Q: The target is an acyl carrier protein from Alphaproteobacteria: MTTPLTDAETLRAWLKSYISAVLDLEADTVSTAVPFDSYGLDSVEAVIMAGVMEEEFSIRIDPTMVFEDPSIDGLVKALQGAGLVR

The starting nanobody, numbered sequentially along its chain: QVQLVESGGGLVQAGGSLRLSCAASGFAVSDVHSRWYRQAPGKEREWVAAILSGGGSTYYADSVKGRFTISRDNAKNTVYLQMNSLKPEDTAVYYCNVLRRGPDGEFEQYWGQGTQVTVSA

Folding the sequences together gives this model.
């Protein structure tokens, strides 16, 4: 028996909160559609963010999910495709 | 109230070692994601190491891998950075940082005041 999956809307809000806090940006300036590096989240920071997500949501995130389409929307879509987010 | 106090900095010769401590109050270090950053004069602050809440997964910047180790002691509510094989380019003010969920569910960062590390050639 499995716990219900986190929904995409909750995960988008989480990602915006994480990124805005880490980069000292206003949350409404963090677009879900643009690449992470457009607002200064480099690849190392993105890997750490994925690690934080794994801990907080008890899921396993393949690095390719982060970098194939490296935006909030891209990551959420990859996690949905893997059955880790609904 | 959240407070982070770094200590353990100082002057050391290249090849030497230091251990930095970050004593925390107002929260349990096991419940937060803890990080070390550093900033050399005239440069931007850069991330050095992280230890995550719960299981304690660790991450390191490429420039320090194999030389630095982040750890924590939950009983002492303290995060450590063991720095070995120090190089002059490691000279910086080192900052402890935590990332936690606030009461509203949003992430918040907290910073210590920093501790100076100076590595002489």
């Amino acid at each position: 028996m499995t716990t219900p999956l986190t929904d995409a809307e909750t995960l988008r809000a989480w990602l915006k909160s994480y990124i805005s806090a880490v980069l000292d940006l206003e949350a409404d300036t963090v677009s879900t559609a643009v690449p992470f590096d457009s607002y200064g989240l480099d690849s190392v920071e993105a890997v750490i963010m994925a690690g934080v997500m794994e801990e907080e949501f008890s899921i396993r995130i393949d690095p390719t999910m982060v970098f194939e389409d490296p935006s909030i929307d891209g990551l959420v879509k990859a996690l949905q495709g893997a059955g880790l987010v609904r | 109230q959240v407070q982070l106090v770094e200590s353990g900095g100082g002057l050391v010769q290249a090849g030497g070692s230091l251990r930095l401590s970050c004593a925390a109050s107002g929260f349990a270090v096991s419940d937060v994601h803890s990080r070390w950053y550093r900033q050399a004069p005239g440069k931007e602050r850069e991330w050095v190491a992280a230890i995550l809440s719960g299981g304690g997964s660790t991450y390191y910047a490429d420039s320090v891998k194999g030389r630095f180790t982040i750890s924590r002691d939950n009983a002492k509510n303290t995060v450590y950075l063991q720095m070995n094989s120090l190089k002059p380019e490691d000279t910086a003010v080192y900052y402890c940082n935590v990332l936690r969920r606030g009461p509203d569910g949003e992430f918040e960062q907290y910073w210590g005041q920093g501790t100076q590390v100076t590595v002489s050639a």

A: Every structure and outcome here is computed by a model, so the effects are plausible but unmeasured.

Q: In the binder's CDR3, Leu99 packs against target Tyr18 and Val22, and Glu108 grazes target Ala21. Would L99W+E108T be a predicted gain or loss for binding?

A: A loss, so the starting design remains the reference. The model cannot place this variant confidently. Tryptophan may be too bulky at 99, though the edits are not separated.

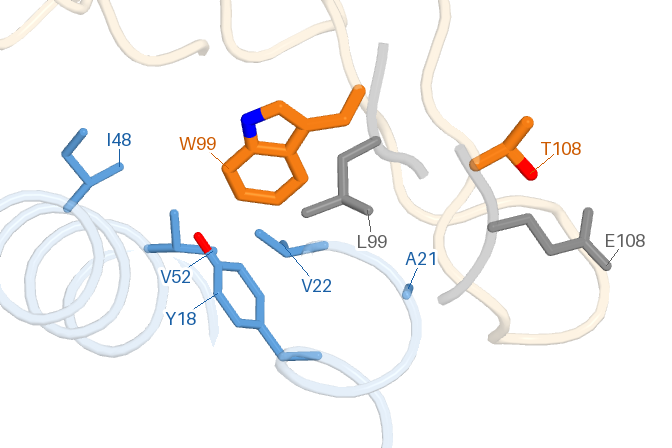
L99W+E108T near target Tyr18, Ala21 and Val22, with old side chains gray, new ones orange and target residues blue. In every panel, a dashed line is a polar contact in that particular model; the discussion ignores those that don't recur across predictions.

Q: Binder Leu52 in CDR2 rests on target Gly51, Val52 and Glu55, while binder Glu106 in CDR3 hydrogen-bonds to target Ser17. Is L52F+E106N neutral for predicted binding?

A: Yes, neutral, and it is not kept. Phenylalanine covers the same patch and asparagine keeps the hydrogen bond, which apparently needs no charge.

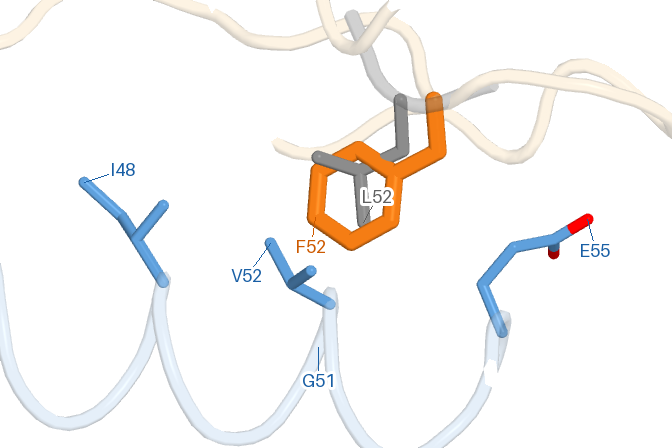
L52F beside target Gly51, Val52 and Glu55.

Q: Binder Ser53 and Gly55 in CDR2 skim target Glu55. In CDR3, Pro103 has no steady partner, and Gln109 packs on target Ala21 and hydrogen-bonds to its backbone. Up, down or flat: predicted binding after S53A+G55L+P103S+Q109K?

A: Up, and this becomes the reference. Lys109 bonds to the backbone of target Ala21 and Val22 and forms a salt bridge with target Asp24. The backbone of binder Leu55 bonds to target Glu55, and binder Arg35 now engages target Tyr18 and Glu45. Binder Leu52 and Leu99 lose some packing. Better charge pairing plausibly helps, but no single edit can be credited.

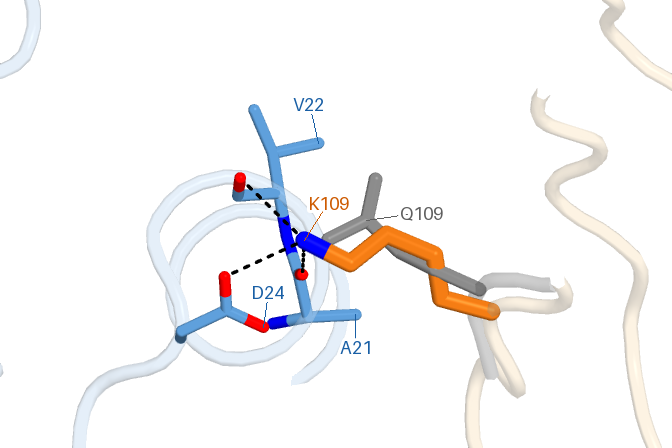
Q109K beside target Ala21, Val22 and Asp24.

Q: Binder Tyr59 in CDR2 packs on target Ile48. Binder Phe107 in CDR3 lies against target Trp14, Ser17 and Tyr18, with a backbone hydrogen bond to Ser17. Suppose Y59A+F107I were present. Would the model expect a poorer binder?

A: Yes, a much poorer one, with no reliable placement. Losing both rings probably strips away hydrophobic packing on two target helices.

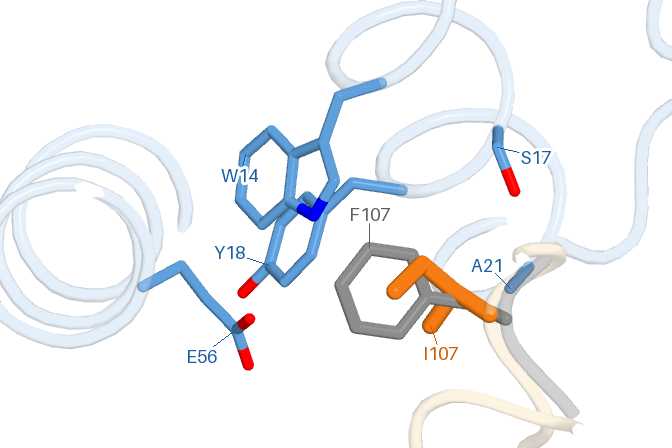
F107I near target Trp14, Ser17 and Tyr18.

Q: In the binder's CDR3, Arg101 forms a salt bridge with target Glu56, and Glu106 bonds to target Ser17. True or false: R101L+E106L is predicted to outperform the reference.

A: True, and it is the new reference. Leu101 only brushes target Trp14 and Glu56, and Leu106 only brushes Ser17. The contacts don't explain the gain, but those two polar links appear dispensable.

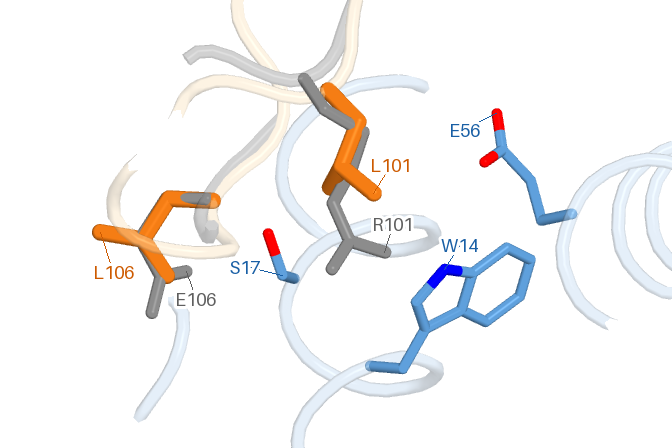
R101L+E106L near target Trp14, Ser17 and Glu56.

Q: Binder His33 in CDR1 packs on target Val52 and now bonds to target Glu56. With the light contacts of Leu101 and Leu106 and the packing of Phe107 also in play, is H33Y+L101N+L106H+F107H a predicted gain or loss?

A: A large loss. Tyr33 keeps both contacts, Asn101 bonds to target Glu56, and His107 adds hydrogen bonds along target Trp14, Ser17 and Tyr18. Binder Leu55 loses its backbone bond, while Ala53 gains one. Burying polar groups against the target's aromatic rings may cost more than the new bonds repay.

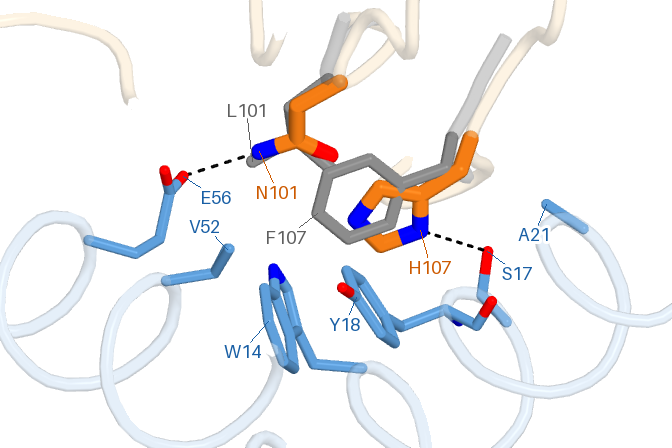
F107H and L101N near target Trp14, Ser17, Tyr18 and Glu56.

Q: In the binder's CDR2, Gly54 grazes target Glu55 and Ser57 has no lasting contact. Is G54K+S57T neutral in the predictions?

A: Yes, so the reference stands. Lys54 packs on target Glu55 and hydrogen-bonds with it through backbone atoms, while Thr57 still has no partner. Extra contact here seems to add little.

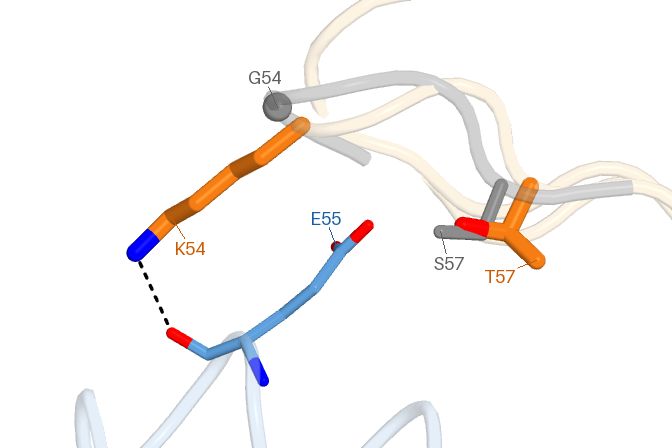
G54K+S57T with target Glu55.

Q: Binder Leu52 covers target Gly51, Val52 and Glu55, while binder Gly54, Leu101 and Leu106 make only glancing contacts. Is predicted binding up, down or flat after L52F+G54L+L101N+L106M?

A: Far down. Phe52 reaches target Ile48, Leu54 engages Glu55, Asn101 bonds to Glu56 and Met106 packs on Ser17. However, binder Tyr59 leaves target Ile48, and binder Arg35 loses its bond to target Tyr18. The new contacts may come at the expense of more valuable ones.

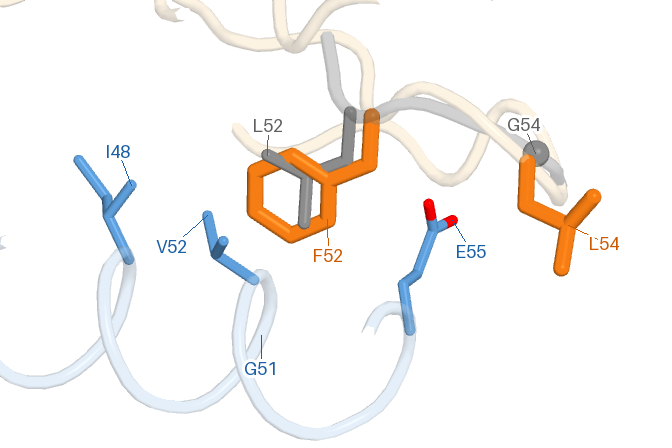
L52F and G54L beside target Ile48, Gly51, Val52 and Glu55.

Q: Binder Ala53 and Gly105 skim target Glu55 and Ser17 respectively, Tyr59 sits on target Ile48, and Lys109 pairs with target Asp24. With A53S+Y59F+G105T+K109R, would predicted binding be poorer?

A: Yes, much poorer. Ser53 bonds to target Glu55, Phe59 packs on Val47 and Ile48, and Arg109 keeps the salt bridge, though binder Leu55 loses its backbone bond. These contacts don't account for so large a drop.

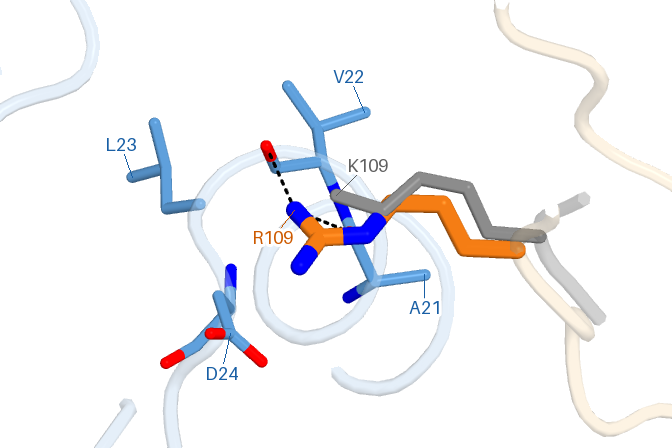
K109R beside target Ala21, Val22 and Asp24.

Q: Binder Tyr59 rests on target Ile48, and Phe107 on the target's Trp14 and Tyr18 patch. True or false: Y59M+F107M would beat the reference in the model.

A: False, it falls far short and finds no dependable pose. Methionine is hydrophobic but flexible, and probably a poor substitute for a flat ring at one or both sites.

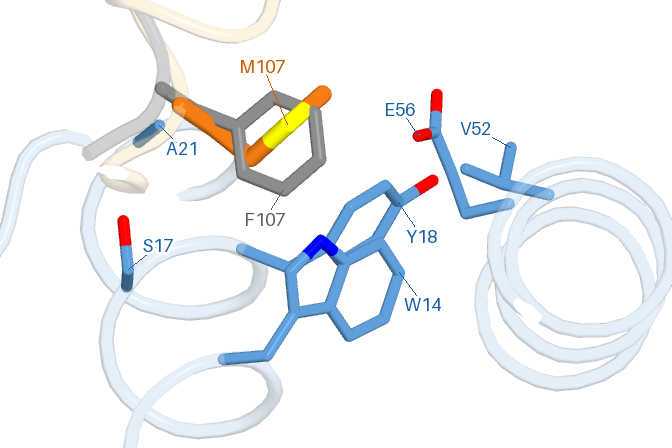
F107M near target Trp14, Ser17 and Tyr18.

Q: Binder Leu52 and Tyr59 lie along the target helix bearing Ile48 and Val52. Would L52Y+Y59V be a computed gain or loss?

A: A large loss. Tyr52 keeps leucine's contacts, but Val59 no longer holds target Ile48. Binder Arg35 loses its bonds to target Tyr18 and Glu45, although binder Tyr37 picks up Glu45. Valine is likely too short, and the interface seems to shift.

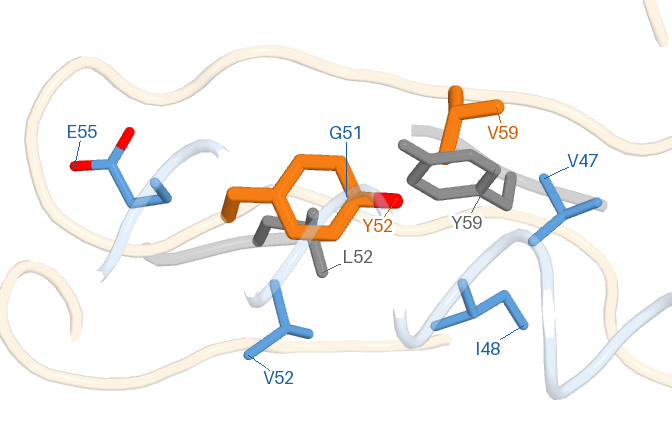
L52Y+Y59V along target Ile48, Gly51, Val52 and Glu55.

Q: Binder Leu52 and Gly54 face target Glu55, while binder Leu99 and Phe107 both touch target Tyr18. Is L52Y+G54P+L99R+F107H expected to be neutral?

A: No, it's strongly detrimental, and the pose is uncertain. Arginine and histidine bring polar groups to a hydrophobic patch, and proline may strain CDR2; any of these could contribute.

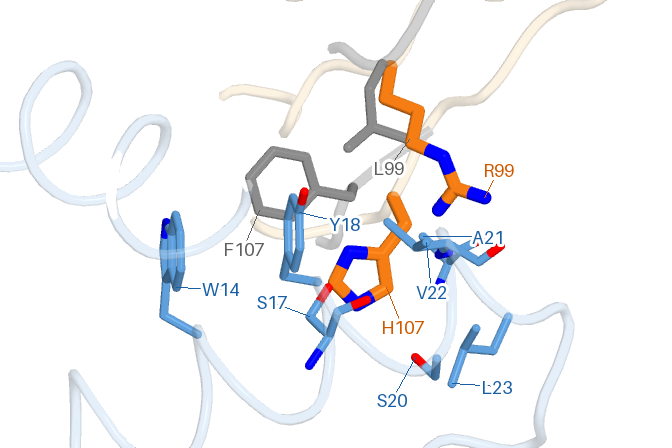
F107H and L99R, laid onto the reference's pose, near target Trp14, Tyr18 and Val22.

Q: Binder Arg35 in CDR1 bonds to target Tyr18, packs on Val22 and forms a salt bridge with Glu45. Binder Phe107 also packs on Tyr18. Up, down or flat: modelled binding after R35L+F107Q?

A: Sharply down, with no trustworthy pose. Leucine cannot pair with a charge and glutamine has no ring, so two likely anchors go together.

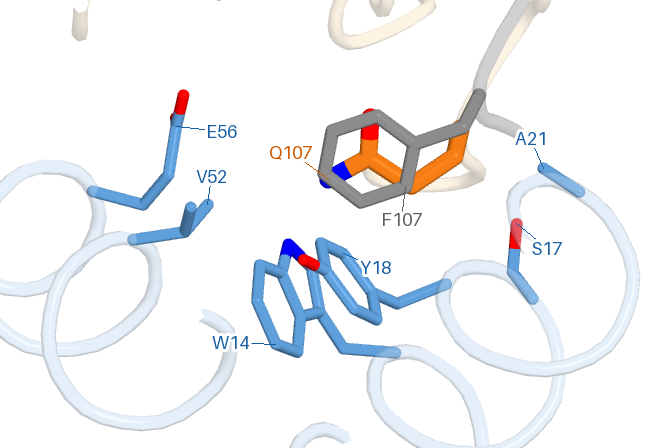
F107Q near target Trp14, Ser17 and Tyr18.

Q: Binder Leu52 packs around target Val52, and binder Phe107 against target Trp14 and Tyr18. Suppose L52G+F107L were present. Would the predicted binder be poorer?

A: Yes, far poorer, and the model settles on no convincing complex. Glycine has no side chain to pack, and leucine may cover the aromatic patch less well.

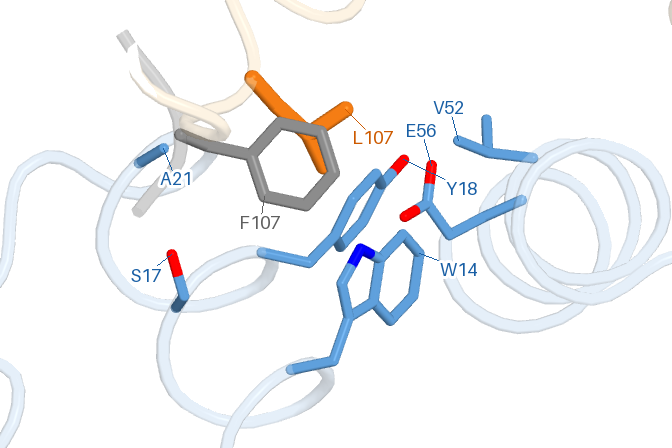
F107L near target Trp14, Ser17 and Tyr18.

Q: Binder Leu52 covers target Gly51, Val52 and Glu55, and binder Gly54 just meets Glu55. True or false: L52N+G54K is predicted to outperform the reference.

A: False, it underperforms. Lys54 engages target Glu55 again, but Asn52 only skims the helix, and binder Lys109 loses its bond to target Val22. Since G54K appeared in a neutral variant, the likelier cause is lost hydrophobic packing at binder position 52.

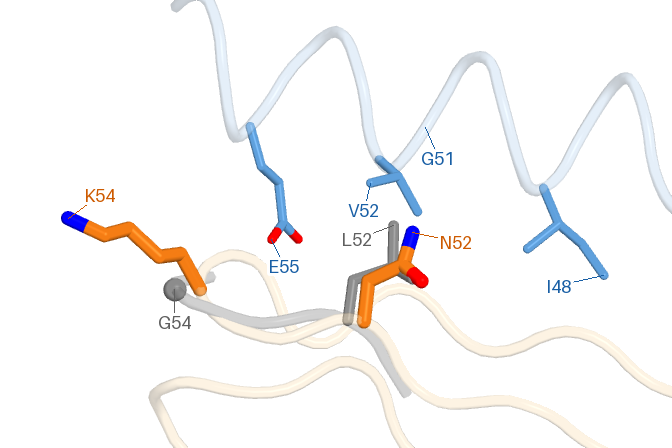
L52N+G54K beside target Gly51, Val52 and Glu55.

Q: Binder Arg35 links target Tyr18, Val22 and Glu45, and binder Leu99 packs on Tyr18. Is R35K+L99W a predicted gain or loss?

A: A large loss. Lys35 keeps only the salt bridge, and Trp99 packs on target Ala21 and Val22 instead of Tyr18. Binder Leu55 and Lys109 also lose hydrogen bonds. Positive charge alone may not replace arginine's branched tip, or tryptophan may crowd the site.

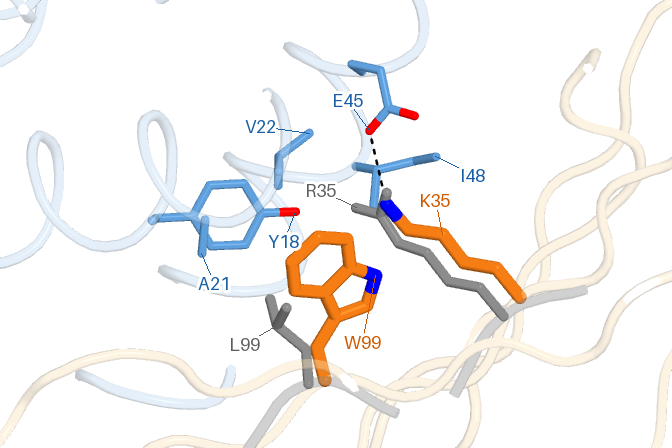
R35K+L99W near target Tyr18, Ala21, Val22 and Glu45.

Q: Binder Arg35 and Leu99 meet at target Tyr18, while binder Ala53 and Leu106 brush target Glu55 and Ser17 respectively. Is R35L+A53L+L99G+L106M neutral for predicted binding?

A: No, it's very detrimental, and no pose is convincing. Removing both the partner of target Glu45 and leucine's packing on Tyr18 is a plausible cause.

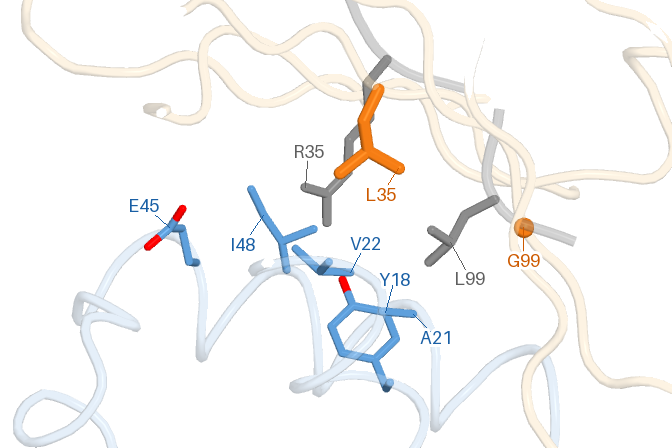
R35L and L99G near target Tyr18, Val22 and Glu45.

Q: Binder Leu106 grazes target Ser17, and binder Phe107 packs on target Trp14, Ser17 and Tyr18. Up, down or flat: predicted binding after L106R+F107N?

A: Far down. Arg106 finds no steady partner, and Asn107 bonds to target Ser17 and touches Ala21 but leaves both aromatic rings. Binder Tyr59 also slips off target Ile48. New hydrogen bonds form elsewhere, yet apparently cannot replace that packing.

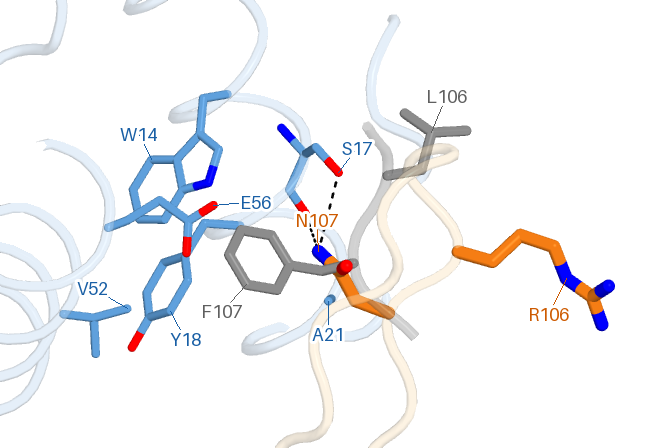
L106R+F107N near target Trp14, Ser17, Tyr18 and Ala21.

Q: Which design is best overall?

A: The one carrying S53A+G55L+R101L+P103S+E106L+Q109K. It is predicted to bind far better than the start, with moderate confidence in its interface.

Its sequence: QVQLVESGGGLVQAGGSLRLSCAASGFAVSDVHSRWYRQAPGKEREWVAAILAGLGSTYYADSVKGRFTISRDNAKNTVYLQMNSLKPEDTAVYYCNVLRLGSDGLFEKYWGQGTQVTVSA

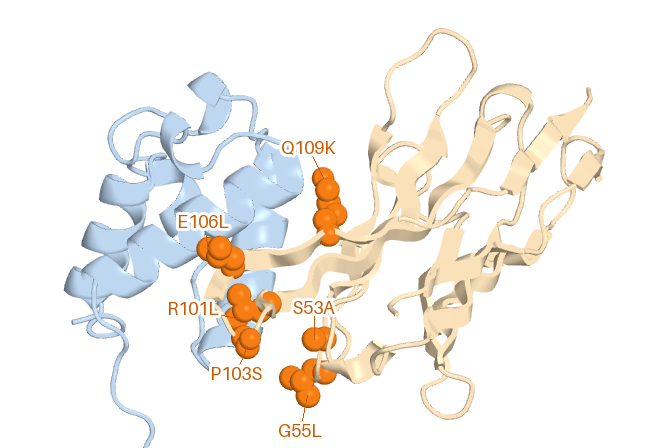
The final complex, target pale blue and binder pale orange, with side chains that differ from the start as orange spheres.

Q: What does this target want from a binder?

A: The predictions favor hydrophobic packing on its helices, supported by well-placed positive charges. Binder Phe107 covers target Trp14 and Tyr18, with binder Leu99 also on Tyr18. Binder Tyr59 and framework Trp47 cover target Ile48, and Trp47 reaches Val44. Target Val52 takes binder His33 and a hydrophobic residue at binder position 52, preferably leucine.

For polar contacts, they favor binder Arg35 against target Tyr18 and Glu45, binder Lys109 against target Asp24 and the nearby backbone, and the backbone of binder Leu55 against target Glu55. Binder positions 101 and 106 do well as leucines despite little contact.

They argue against replacing binder Phe107, Tyr59, Arg35 or Leu99: every variant that does so fares worse, although each carries other edits too. They also disfavor small or polar side chains at binder position 52, and trading hydrophobic packing for extra hydrogen bonds.